Designing a minibinder against limonene-1,2-epoxide hydrolase

The target is limonene-1,2-epoxide hydrolase from Comamonadaceae.

Target sequence: MTTSISNERKMELFRTMARSWHEQDWETCAGLFAPDGILHSVMLAPVVGRQTILDRISKLGGANKQVTLNIERMGVIDGALVVQRVDEITIDGRRGDCPAVGVIEFDGDRIRCWRDYYDRDMLARAAGHDIQKVQP

Starting binder sequence: MKFKSKSKSNKYLKELLDEAEDFAIENGLYDSDFVKDAIDFVEDKKDKGLLTESDVDYVIFLFDY

Co-folded model of the target and the binder:
Amino acid sequence: MTTSISNERKMELFRTMARSWHEQDWETCAGLFAPDGILHSVMLAPVVGRQTILDRISKLGGANKQVTLNIERMGVIDGALVVQRVDEITIDGRRGDCPAVGVIEFDGDRIRCWRDYYDRDMLARAAGHDIQKVQP
Amino acid sequence: MKFKSKSKSNKYLKELLDEAEDFAIENGLYDSDFVKDAIDFVEDKKDKGLLTESDVDYVIFLFDY
């Protein structure tokens, strides 16, 4: 490790991620990771490697879909960037919101690991096709 | 003009759904009644020949997000 980047630079890298995700520029999104970087929603197996990450995240795109990572706040805790956000998910014109917290570790100016925490029921509702189960 | 779309055939959609569900089983992702019910709904559509690209996208978001 040659140089730890500033907290402001870490935040700017995640703003680039959010912008590129909104634009469905999956190559830029994946390129922000280190070559052996990790994308990890905590309830899934980790996705290891820039190419594997590209293949996985590109499935979230398409003309019928839009995902916007709406950042509510960010800060650095012990070198890791913590991002509170609400992901706005639209599929075939139906919009939903999925709150999430990401913890992003860096190796220089590249993401070493982006770990996400979110409620899977909220994700299912945000992406849902109006499932008819009434929930309290 | 009428033509048949080849990019989202029912066979292709069924294969994608099966792959996503196999992944979910292997990783224990049927972890709430809501998720189980959502997948049962999609499976019912598959059995009736009504599966759509949007249904498969929904399942992909549940398990690949």

Every structure and outcome here is a computed prediction, not a measurement.

1. Q: Does F23L+S32Y weaken or strengthen predicted binding relative to the starting design? A: Neither, so the start remains the reference, the best design so far. In helix 1, L23 loses a faint contact with target R56, while loop residue Y32 settles against target M43. Binder D31 loses its salt bridge to target R120, at no net cost.

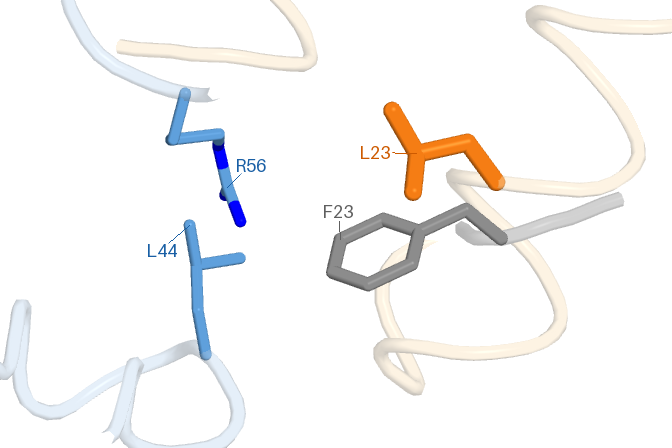
F23L near target L44 and R56, with the old side chain gray, the new one orange and target residues blue. Here and below, any dashes link polar atoms that lie close in one sampled model; some don't hold up in repeat predictions, and the text doesn't count them.

2. Q: Would I60W+D64Y make a stronger or weaker binder? A: Neither; predicted binding is comparable, and the reference stays. In helix 3, W60 lies against target K59, as isoleucine does. Y64 trades a salt bridge with target R56 for a backbone hydrogen bond and packing across R56, K59 and L60. Binder D31 and L62 lose polar links to target R120, possibly offsetting any gain.

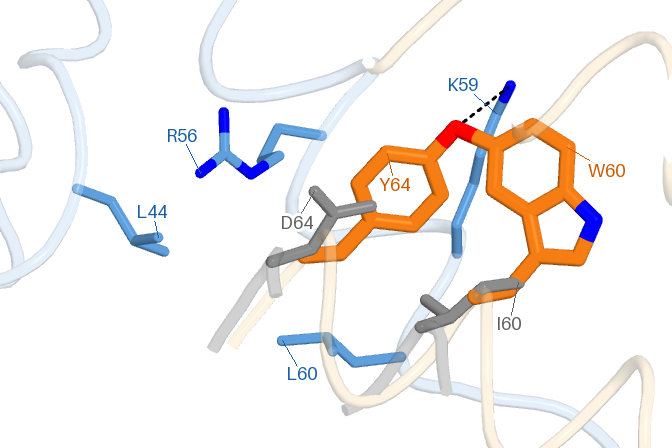
I60W+D64Y with target R56, K59 and L60.

3. Q: How does F23Y+F34Y rate as a change to binding? A: Neutral, by prediction, and it is not kept. Neither tyrosine holds a steady contact, whereas F34 in helix 2 rests on target D121 and A124. The binder shifts, bringing its Y30 against target L44 and A45, which may compensate.

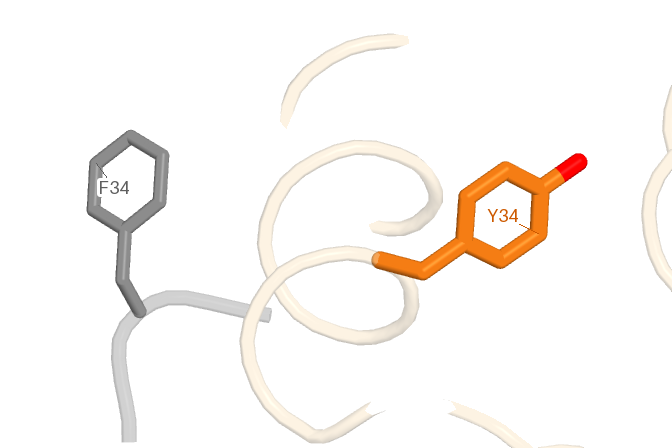
F34Y, with the old binder overlaid on the new pose and no target residue near enough to draw.

4. Q: Relative to the reference, is D57S+D64Y a tighter or looser binder? A: Tighter, as modelled, and it becomes the reference. In helix 3, S57 exchanges a salt bridge to target K65 for a hydrogen bond, retaining contact with N64 and I91. Y64 lies along target R56 and K59. These basic residues apparently need no acidic partners, though neither replacement can be credited alone.

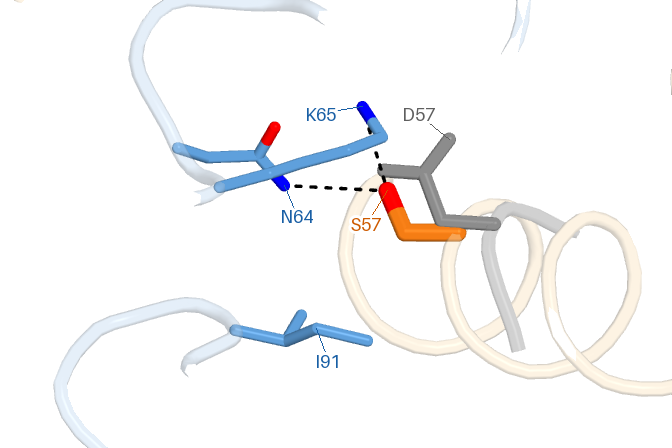
D57S with target N64, K65 and I91.

5. Q: If F41A were made, would binding suffer? A: No, predicted binding improves, and A41 is carried forward. F41 in helix 2 leans on target I131, while alanine makes no lasting contact. The contacts do not explain the gain.

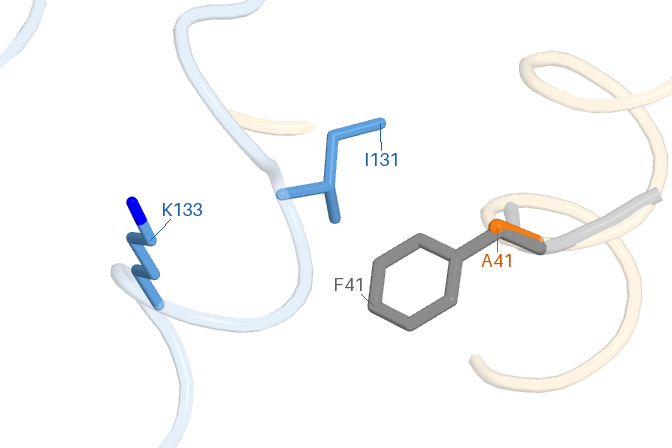
F41A with target I131 and K133.

6. Q: Does L29I+F34Y weaken or strengthen the association? A: It weakens the predicted association and is dropped. Loop residue 29 loses its packing against target L44 and its backbone hydrogen bond to R120, while Y34 still meets target A124 and R125. Isoleucine's branch near the backbone may suit the loop poorly, but its effect is not isolated.

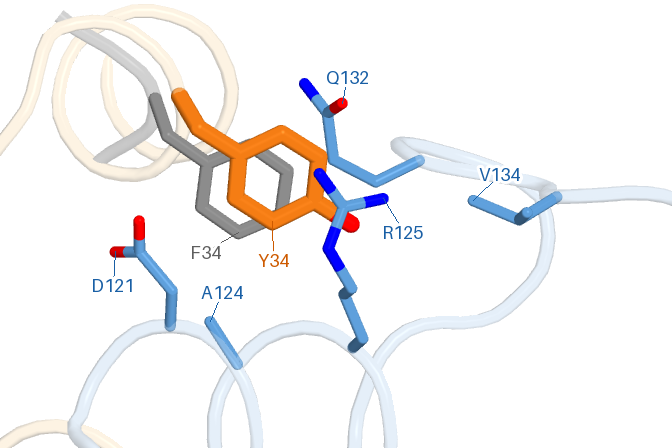
F34Y with target D121, A124 and R125.

7. Q: Would L29M+F34V make a stronger or weaker binder? A: Weaker, by prediction, so the reference stands. M29 only grazes target L44 and R120, and V34 loses the ring's packing against target A124 and R125. Binder D31 and L62 also lose polar links to target R120. Valine may be too short to seat this region.

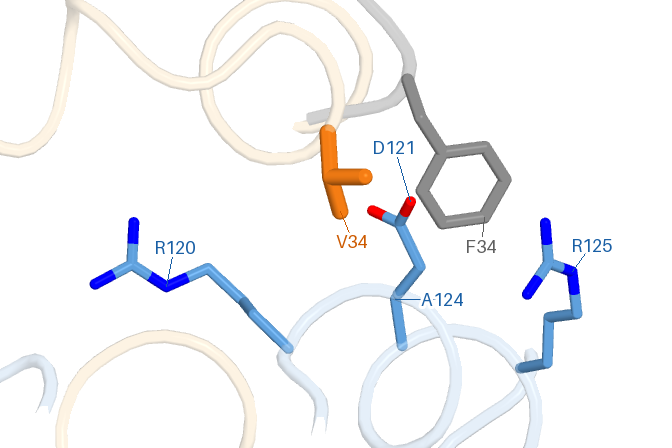
F34V with target R120, D121, A124 and R125.

8. Q: How does L50Y+Y58H rate? A: Harmful to computed binding, and it is set aside. Loop position 50 has no stable contact either way. In helix 3, Y58 covers target A124, A127, G128 and I131, but H58 meets only target H129. A smaller, more polar ring probably suits this nonpolar patch less.

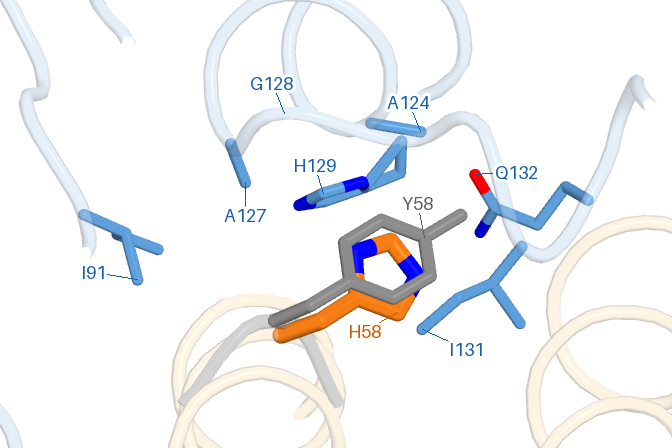
Y58H with target A124, A127, G128, H129 and I131.

9. Q: Is the Y65Q variant tighter or looser than the reference? A: Far looser, by prediction, so tyrosine stays. The binder's terminal Y65 nestles among target L60, V67, Y118 and L123 and hydrogen-bonds to D87. With glutamine, the binder cannot be placed reliably, suggesting that the aromatic side chain is an anchor.

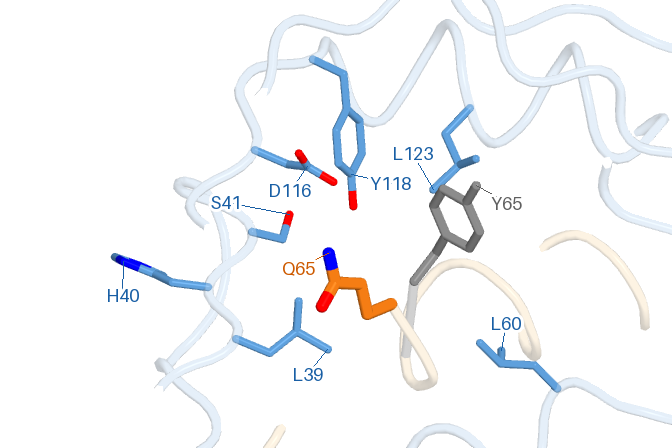
Y65Q with target S41, L60, Y118 and L123.

10. Q: Would binding suffer with Y58F+F61I? A: No, it is predicted to improve, and both helix 3 replacements enter the reference. F58 still covers target A124, A127 and G128, so the hydroxyl seems dispensable. The smaller I61 retains target L60, K65, I89 and A127. Both remain hydrophobic, but no new contact explains the gain.

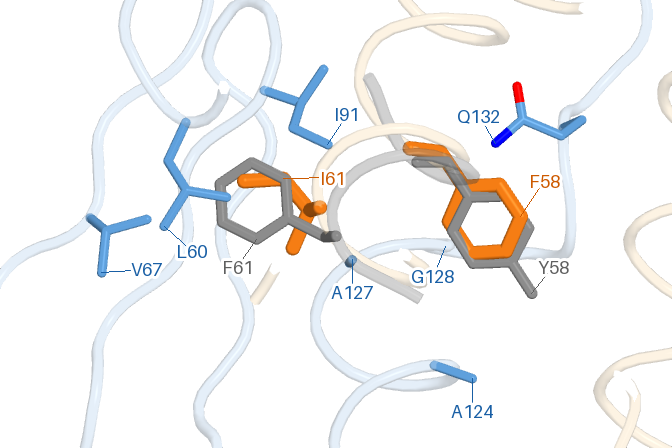
Y58F+F61I with target L60, V67, I91, A124, A127 and G128.

11. Q: Does S5G+S32M weaken or strengthen binding? A: It greatly weakens modelled binding and is discarded. Loop position 5 makes no steady contact. In this reference, S32 hydrogen-bonds to target D121; methionine loses that bond and only brushes target M43 and R120. Binder L29 and D31 lose their bonds to target R120, suggesting a disturbed polar network.

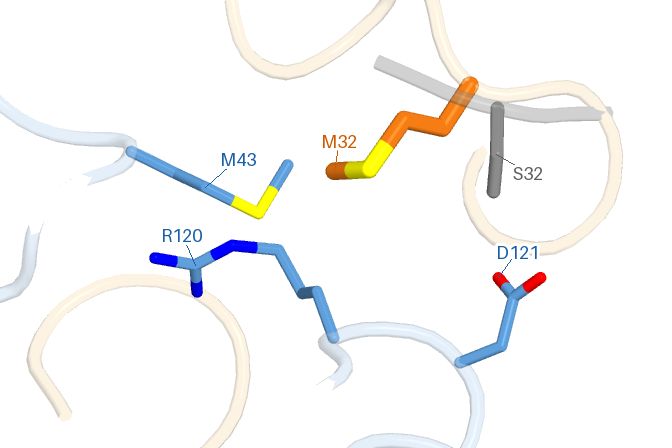
S32M with target M43, R120 and D121.

12. Q: Would S32F+F34E give a stronger or weaker binder? A: Much weaker, as computed, and the reference holds. F32 reaches target M43 but forfeits the D121 hydrogen bond, and the loop's bonds to target R120 disappear again. E34 leaves target A124 and R125 for D121, probably a poor neighbour for another acid.

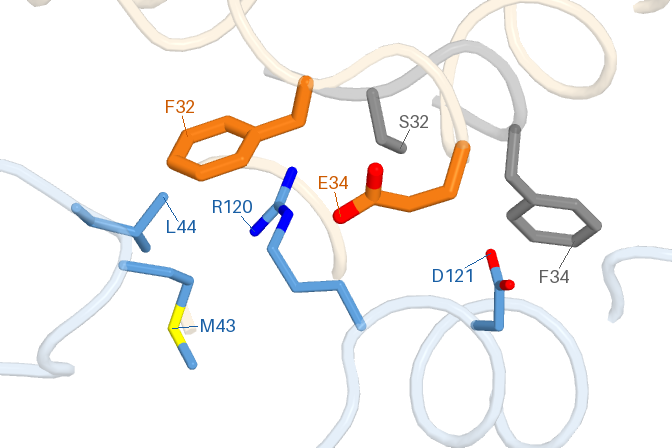
S32F+F34E with target M43, R120 and D121, the old binder overlaid on the new pose.

13. Q: How does K45L+F58V rate? A: Very harmful to predicted binding, and it is not kept. Position 45 in helix 2 has no steady contact before or after. V58 retains target A127 but loses A124 and G128, and the binder shifts, its F34 also leaving target A124. Valine probably cannot span the surface that a ring covers.

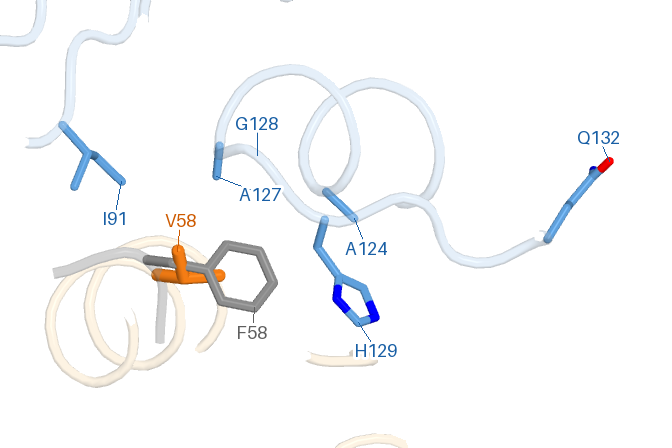
F58V with target A124, A127 and G128.

14. Q: Is L29M+D37R tighter or looser than the reference? A: Tighter, by prediction, and it takes over as the reference. M29 preserves packing against target L44 and the backbone bond to R120, while R37 in helix 2 just reaches target Q135. These contacts do not reveal which helps, but the result points toward F34V as the liability in variant 7.

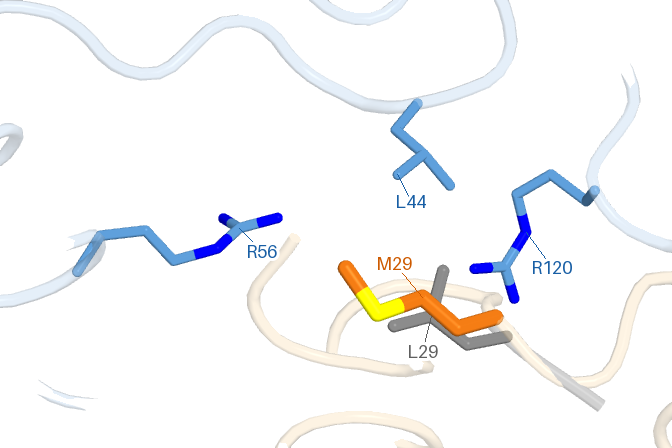
L29M with target L44, R56 and R120.

15. Q: If S5G+F63L were made, would binding suffer? A: Yes, predicted binding falls sharply, and both are dropped. G5 has no steady contact, and position 63 in helix 3 only skims the target either way. Yet binder M29, D31 and S32 lose their bonds to target R120 and D121, suggesting an indirect effect from either replacement.

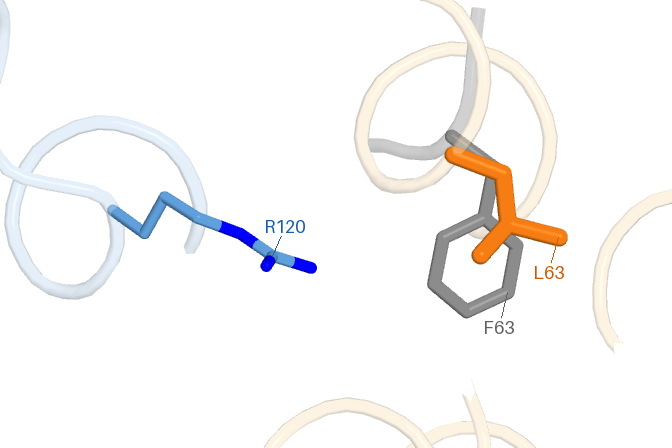
F63L with target R120.

16. Q: Does S32M+E53Q weaken or strengthen the association? A: It greatly weakens the computed association, leaving the reference unchanged. Q53 in helix 3 rests on target N64, as glutamate does. M32 swaps the hydrogen bond to target D121 for packing against M43, and binder M29 and D31 lose their bonds to target R120. The resemblance to variant 11 implicates S32M.

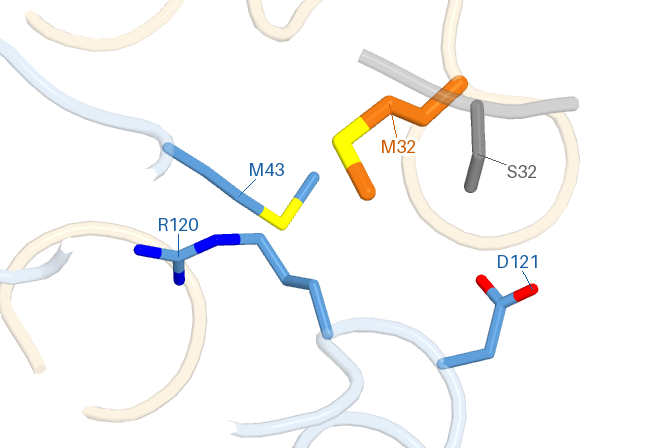
S32M beside target M43, R120 and D121.

17. Q: Would F34D+R37E make a stronger or weaker binder? A: Far weaker, as modelled, and it is rejected. D34 gains salt bridges to target R125 and K133, but loses packing against A124 and sits near the like-charged D121. E37 makes only glancing contacts. Lost packing and charge repulsion plausibly outweigh the new bridges.

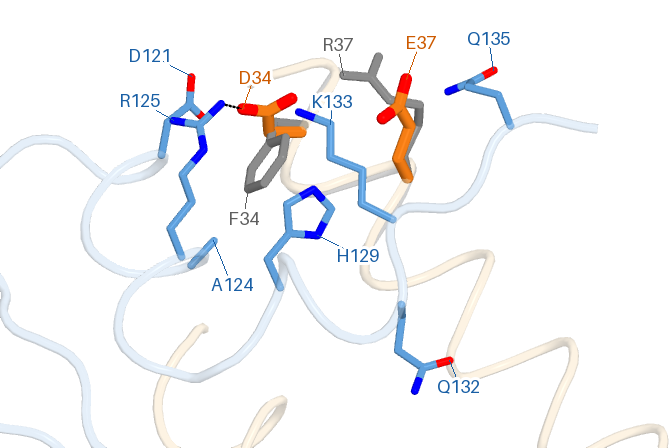
F34D+R37E with target D121, A124, R125, K133 and Q135.

The best design overall is variant 14, which carries L29M+D37R+F41A+D57S+Y58F+F61I+D64Y. It is predicted to bind far better than the start, with a confidently modelled interface.

Final sequence: MKFKSKSKSNKYLKELLDEAEDFAIENGMYDSDFVKRAIDAVEDKKDKGLLTESDVSFVIILFYY

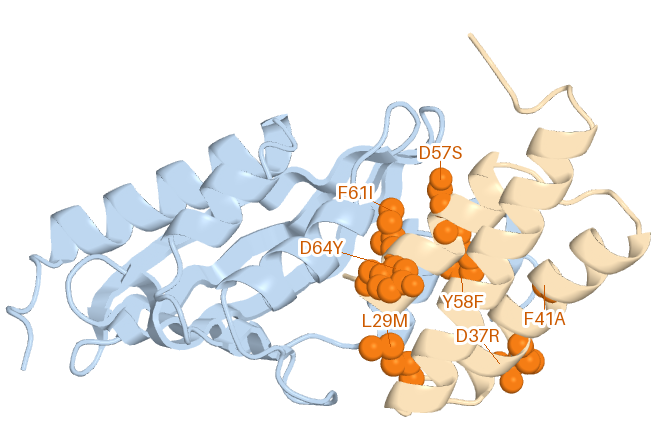
The final complex, with the target pale blue, the binder pale orange and side chains that differ from the start as orange spheres.

The predictions favor a binder anchored by Y65, which hydrogen-bonds to target D87 and packs against Y118 and L123. They favor phenylalanine at binder positions 34 and 58, covering the target surface around A124, and a hydrophobic residue such as isoleucine at 61, facing target I89 and I91. Uncharged S57 and Y64 together suit target K65, R56 and K59, and alanine is preferred to phenylalanine at binder position 41.

In the binder's loop, they favor methionine or leucine at 29 against target L44, with D31 and S32 bonded to target R120 and D121. Bulky residues at 32 are best avoided once serine forms that bond, although tyrosine is tolerated alongside F23L in the starting design. Glutamine at binder position 65 is strongly disfavored. On the less certain evidence of paired replacements, the predictions also disfavor isoleucine at 29, valine or acids at 34, histidine or valine at 58, and leucine at 63.